Biochemist: An arginine projects from a helix of our target, a helix-turn-helix transcriptional regulator from Psychrobacter, with a histidine one turn along. Facing them is a 68-residue minibinder.

Target: MSNSSSIQSVHLKRIEHYVYLHLENPALTPAMVAAACHISVRYLHKLFAELPYSFSEWVKELRLKQANHILKTKSYVTIDEVAHRVGYGDQGYFSRIYKQHFGYTPRDTPSTSTSTSTSTSTR

Starting binder: MDEILRMLKEEYNGRYARKLYEAYLRLERETGRKISKEEFDEALDAVTSIDIDDVDGMYEAFRRWFNR

Structural biologist: Those are the target's Arg42 and His45. Every structure and binding effect we discuss comes from computation, and none is a laboratory result.

Biochemist: The first mutant changes binder Asp45 to Thr and Ile52 to Phe. What do the originals touch?

Structural biologist: Asp45 forms a salt bridge with target Arg42, and Ile52 rests against target His45. Computed binding goes down, with no reliable pose. Losing the charge pair may contribute.

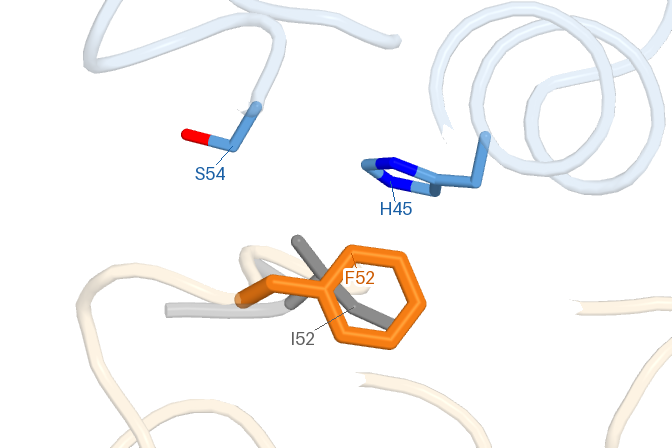
Ile52 to Phe on the earlier pose near target His45 and Ser54, with the old side chain gray, the new orange and target residues blue. In every panel, a dashed line is a polar contact in that particular model; some don't hold up in repeat predictions, and the text doesn't count them.

Biochemist: What about Arg15 to Leu with Asp45 to Asn?

Structural biologist: Arg15 pairs with target Glu57, hydrogen-bonds to Pro52's backbone and lies against Tyr53; Asp45 pairs with target Arg42. The predicted effect is negative and the placement uncertain, plausibly because neither replacement can form a salt bridge.

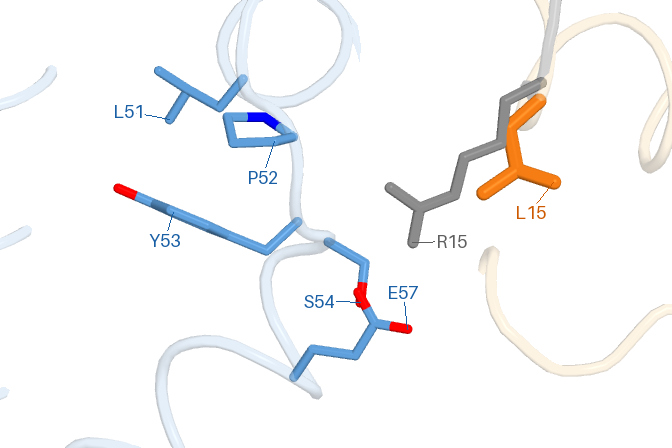
Arg15 to Leu on the earlier pose, near target Pro52, Tyr53 and Glu57.

Biochemist: And Glu11 to Arg with Leu44 to His?

Structural biologist: Both lean on target Arg42, with Glu11 also pairing with its charge and touching Lys46. This mutant is predicted to bind worse and has no dependable pose. An arginine may be repelled by those two positive residues.

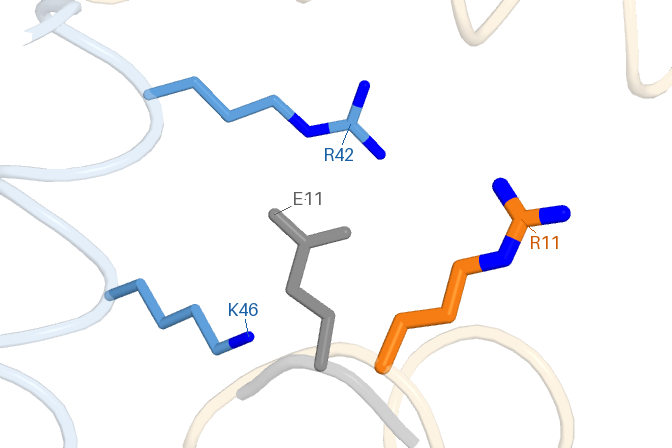
Glu11 to Arg on the earlier pose, beside target Arg42 and Lys46.

Biochemist: Suppose Asp41 goes to His and Asp45 to Asn?

Structural biologist: Both aspartates form salt bridges with target Arg42, and Asp41 adds a backbone hydrogen bond. The pair is predicted to be damaging. No clear pose emerges, perhaps because the arginine loses two negative partners.

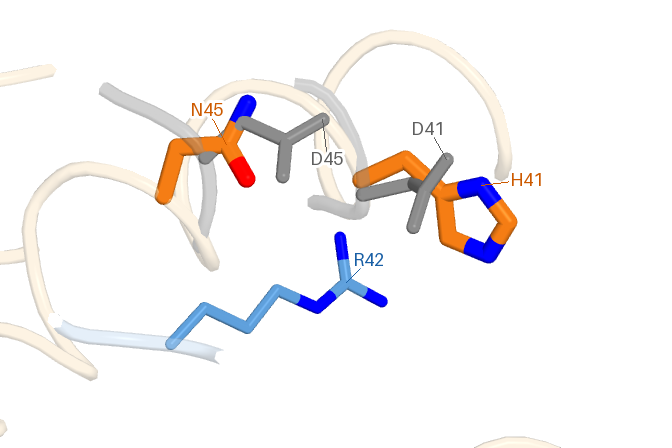
Asp41 to His and Asp45 to Asn on the earlier pose, around target Arg42.

Biochemist: How do Arg6 to Glu and Ser49 to Glu fare?

Structural biologist: Neither original holds a steady target contact. Computed binding goes up, making this the current lead. The glutamates make no steady contacts either, but binder Ile50 now meets target His45 and Ile52 meets Ser54, while Arg15 loses its bond to target Pro52. Extra negative charge might suit this basic patch, though the contacts offer no direct explanation.

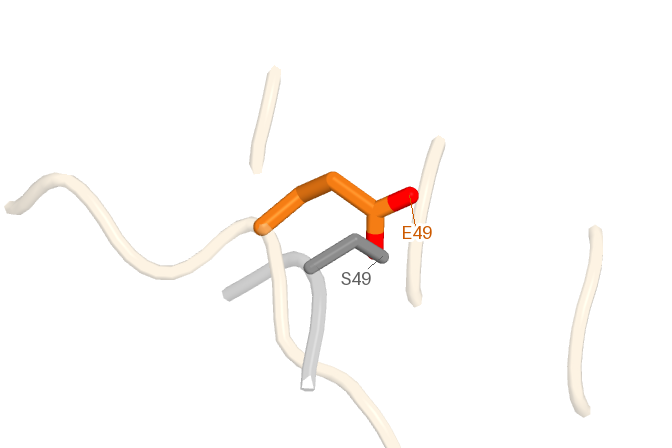
Ser49 to Glu, with no target residue close enough to draw.

Biochemist: On that lead, what about Glu11 to Ile and Leu44 to Gly?

Structural biologist: Glu11 pairs with target Arg42 and touches Lys46; Leu44 lies against Arg42. The mutant is predicted to bind far worse, without a trustworthy pose. Isoleucine offers no polar group, and glycine may loosen the binder's third helix.

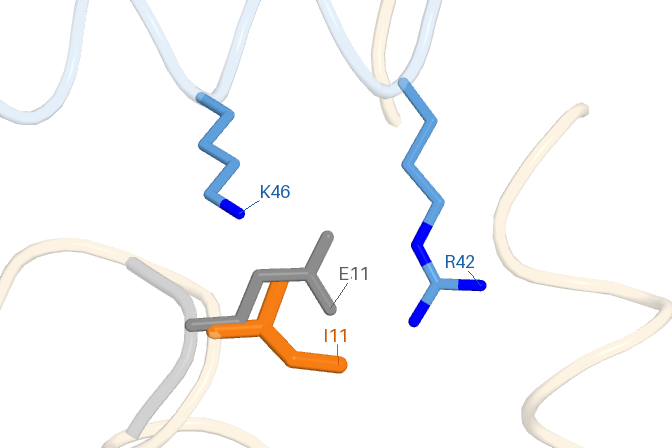
Glu11 to Ile on the earlier pose, near target Arg42 and Lys46.

Biochemist: And Tyr16 to Arg with Ala61 to Phe?

Structural biologist: Tyr16 sits against target His45, Phe48, Ala49 and Ser54; Ala61 has no regular partner there. The predicted effect is strongly negative and the pose unresolved. Arginine may fit poorly where a ring lay, or the bulky phenylalanine may disturb the binder's fold.

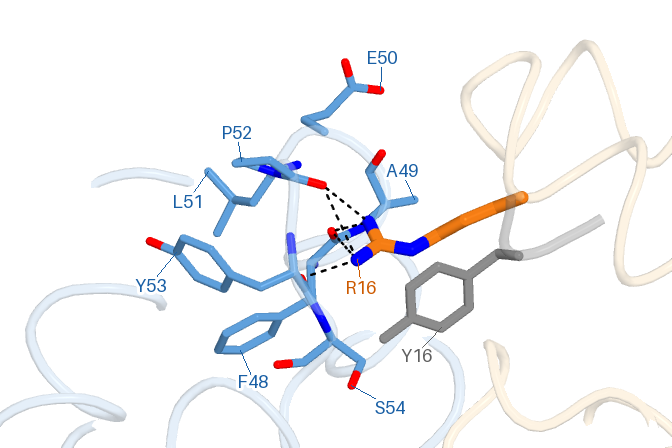
Tyr16 to Arg, with target residues including Phe48, Ala49 and Ser54.

Biochemist: What happens with Asn13 to Lys and Asp53 to Lys?

Structural biologist: Asn13 grazes target Glu50. Asp53 hydrogen-bonds to target Ser54 and touches the like-charged Glu57. Computed binding falls sharply, leaving no credible pose. Relieving that repulsion apparently isn't enough, and added positive charge may be unwelcome overall.

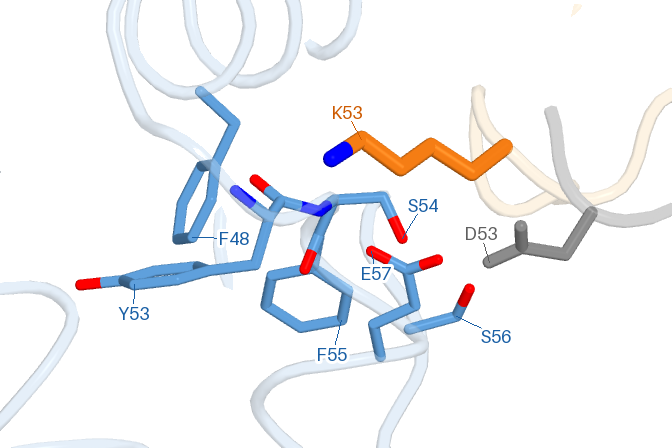
Asp53 to Lys on the earlier pose, near target Ser54 and Glu57.

Biochemist: Take Tyr16 to Phe with Ile50 to Tyr.

Structural biologist: Tyr16 covers target His45, Phe48, Ala49 and Ser54, while Ile50 touches His45 and bonds to it through the backbone. This mutant is predicted to bind far better and becomes the current lead. The pose shifts: Phe16 keeps target His45 and Ser54, and Tyr50 only brushes Thr29 and Pro30. Binder Glu11 moves its salt bridge from target Arg42 to Lys46, and both Glu10 and Glu11 gain backbone hydrogen bonds with that lysine. Shedding the hydroxyl may permit this seating, although Tyr50 could contribute too.

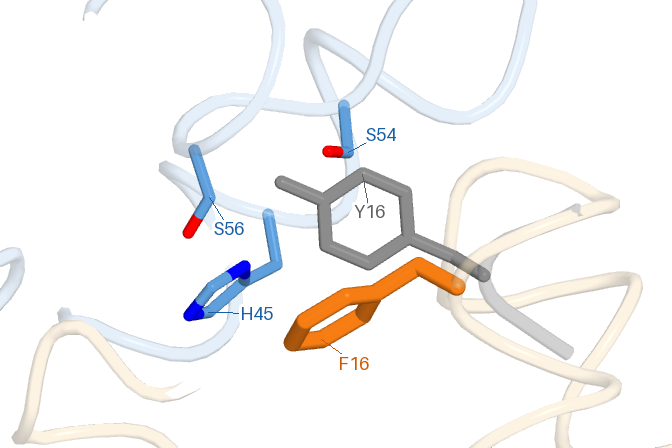
Tyr16 to Phe, the old binder laid onto the new pose, beside target His45, Ser54 and Ser56.

Biochemist: From there, Glu49 to Leu and Asp53 to Tyr?

Structural biologist: Glu49 now rests on target Ala31, with a hydrogen bond between their backbones, and Asp53 touches target Ser56 and pairs with Lys60. The mutations are predicted to destabilize the complex greatly, and no firm pose appears. Trading two acids for larger nonpolar surfaces may suit this edge poorly.

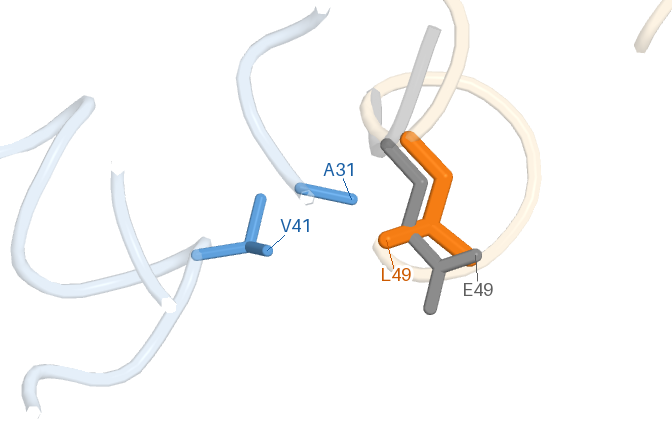
Glu49 to Leu on the earlier pose, near target Ala31 and Val41.

Biochemist: How about Glu10 to Pro with Asp45 to Glu?

Structural biologist: Glu10's backbone bonds to target Lys46, and Asp45 pairs with Arg42. Computed binding drops steeply, with the placement in doubt. Proline may distort the first helix, and glutamate's extra length could misplace the charge.

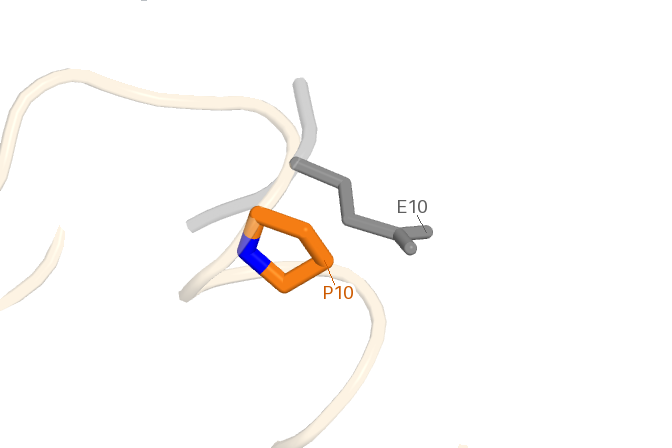
Glu10 to Pro on the earlier pose, with no target residue near enough to draw.

Biochemist: And Glu11 to Gln with Glu49 to Asp?

Structural biologist: Glu11 touches target Arg42 and holds Lys46 by both backbone bond and salt bridge; Glu49 holds target Ala31. The predicted effect is heavily negative. In a shifted pose, Gln11 hydrogen-bonds to Arg42 and merely touches Lys46, while Asp49 lets go. Binder Glu10 and Thr48 lose their backbone bonds to target Lys46 and His45, so the seating itself seems to suffer.

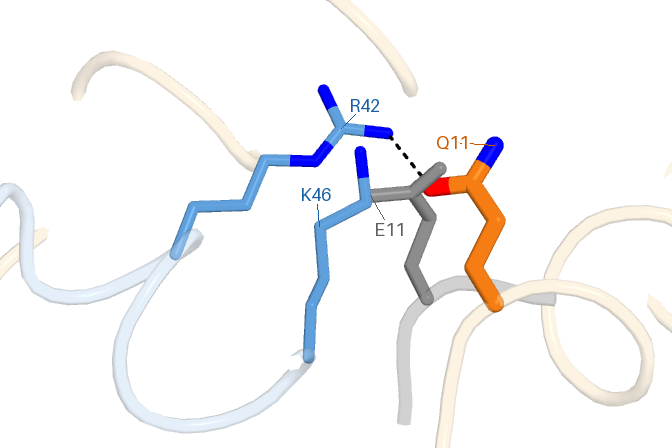
Glu11 to Gln, beside target Arg42 and Lys46.

Biochemist: What of Glu11 to Asp and Phe16 to Tyr?

Structural biologist: Glu11 spans target Arg42 and Lys46, and Phe16 lies on His45 and Ser54. This is predicted to be very damaging. Asp11 pairs with Arg42, Tyr16 regains target Phe48 and Ala49, and Glu10's bond to Lys46 disappears. That resembles the older arrangement, suggesting that the hydroxyl favors it, though Asp11 may share responsibility.

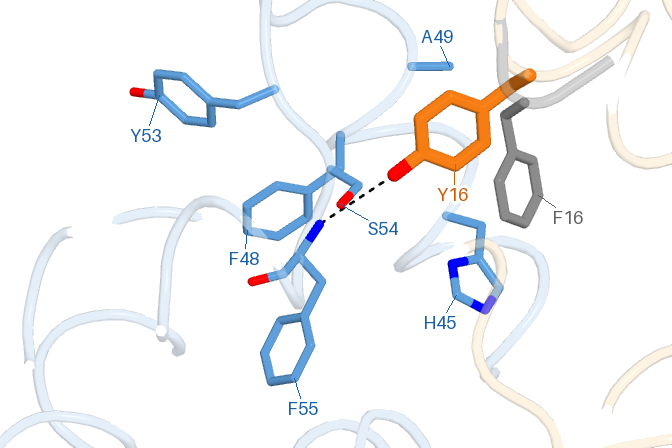
Phe16 to Tyr, the old binder laid onto the new pose, near target His45, Phe48, Ala49 and Ser54.

Biochemist: Consider Leu44 to Tyr with Glu49 to Gln.

Structural biologist: Leu44 just skims target Arg42, and Glu49 sits on Ala31. The mutant is predicted to bind much worse and lacks a convincing pose. Glutamine could keep the backbone bond, so lost charge or crowding by tyrosine seems likelier.

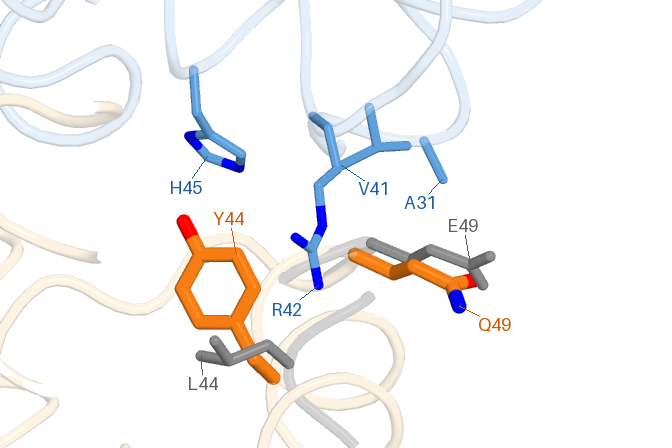
Leu44 to Tyr and Glu49 to Gln, with target Ala31, Val41, Arg42 and His45.

Biochemist: And Arg15 to Lys with Phe16 to Leu?

Structural biologist: Arg15 binds target Glu57 and Pro52's backbone, while Phe16 covers His45 and Ser54. Computed binding goes down a long way. The binder shifts, Lys15 finds no steady partner, and Leu16 touches only target Ala49. Charge and hydrophobicity alone may not replace arginine's branched tip and a flat ring.

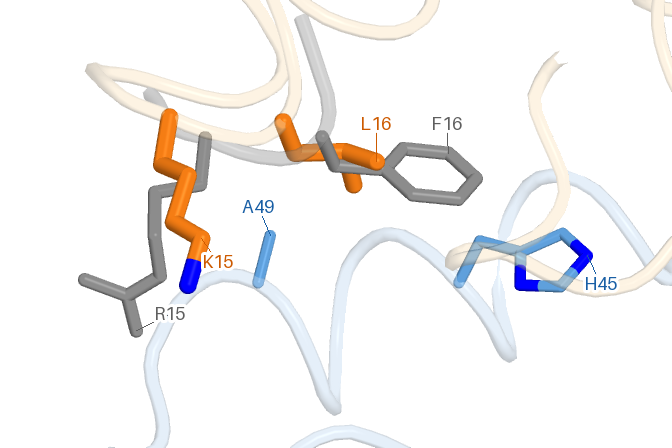
Arg15 to Lys and Phe16 to Leu, the old binder laid onto the new pose, with target His45 and Ala49.

Biochemist: What about Glu49 to Trp with Asp53 to Tyr?

Structural biologist: The original acids meet target Ala31, and Ser56 and Lys60, respectively. These mutations are predicted to destabilize the complex severely, with no settled pose. Two large rings may crowd the interface while removing negative charge.

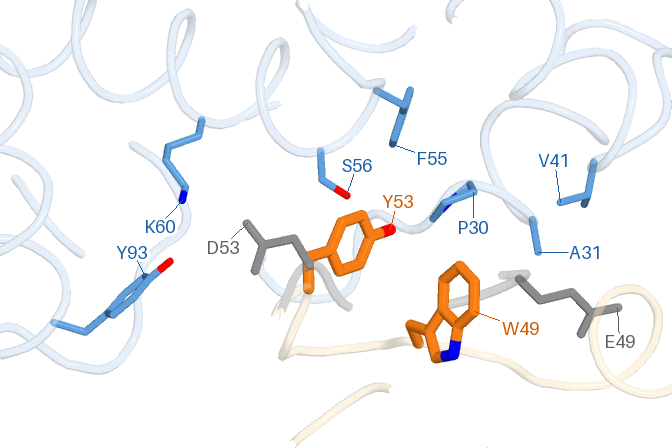
Glu49 to Trp and Asp53 to Tyr on the earlier pose, near target Ala31, Ser56 and Lys60.

Biochemist: And Asp41 to Met with Thr48 to Asp?

Structural biologist: Asp41 holds target Arg42 by salt bridge and backbone bond; Thr48 touches His45 and bonds to it through the backbone. The mutant is predicted to bind far worse. In the altered pose, Met41 hardly reaches Arg42, and Asp48 only grazes target Ala31 and Val41. Both anchors are gone, suggesting that an acid's position matters beyond net charge.

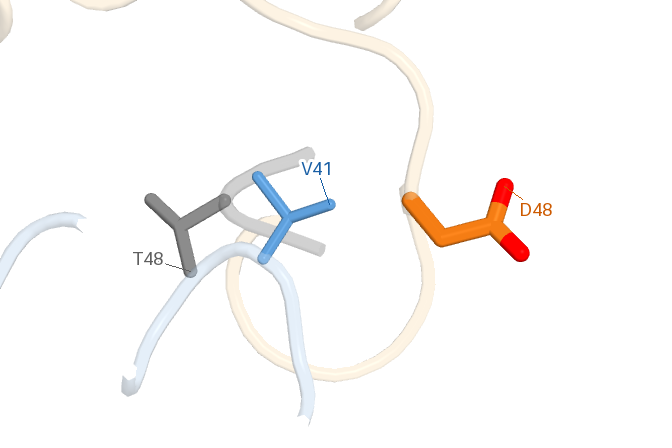
Thr48 to Asp, the old binder laid onto the new pose, near target Val41.

Biochemist: How do Glu11 to Asn and Gly57 to Glu fare?

Structural biologist: Glu11 touches target Arg42 and has its backbone bond and salt bridge with Lys46; Gly57 makes no lasting contact. The pair is predicted to be advantageous and becomes the current lead. Asn11 keeps the Arg42 contact and backbone bond, so that salt bridge appears dispensable. The binder's new Glu57 has no steady partner, and Asp53 loses target Lys60 and approaches the target's own Glu57. These contacts don't account for the gain.

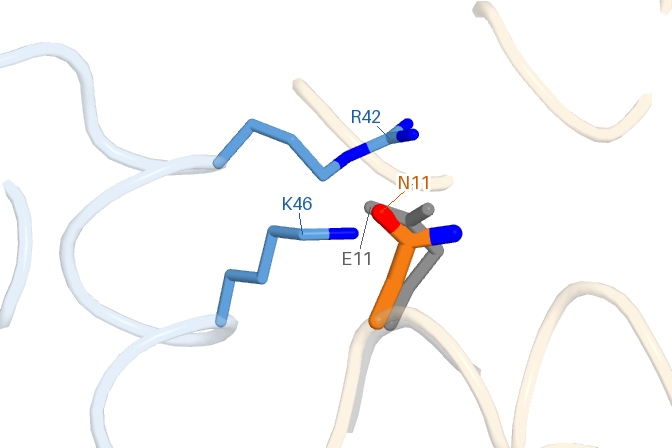
Glu11 to Asn, beside target Arg42 and Lys46.

Biochemist: Which design comes out best overall?

Structural biologist: That one, with a confidently modelled interface and far better predicted binding than the start. It carries Arg6 to Glu, Glu11 to Asn, Tyr16 to Phe, Ser49 to Glu, Ile50 to Tyr and Gly57 to Glu.

Final binder: MDEILEMLKENYNGRFARKLYEAYLRLERETGRKISKEEFDEALDAVTEYDIDDVDEMYEAFRRWFNR

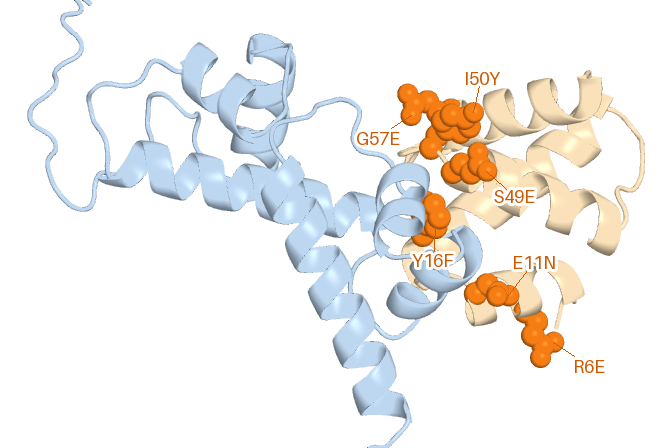
The final complex, with the target pale blue, the binder pale orange and side chains that differ from the start as orange spheres.

Biochemist: So what does this target want from a binder?

Structural biologist: Since the mutations come in pairs, single-position preferences are inferences. The predictions favor binder Asp41 and Asp45 around target Arg42, and Phe16 and Thr48 against His45, with Tyr12 touching both target residues. They favor Arg15 reaching target Glu57 and Pro52, Glu49 against Ala31, and a position 11 that keeps its backbone bond to Lys46, as asparagine does. Binder Asn13, Asp51 and Asp53 add contacts along the target's stretch from Leu51 to Ser56. They disfavor removing the acids facing Arg42, adding positive charge, replacing Phe16, putting bulky hydrophobic residues at binder positions 49 and 53, and introducing proline or glycine into the contacting helices.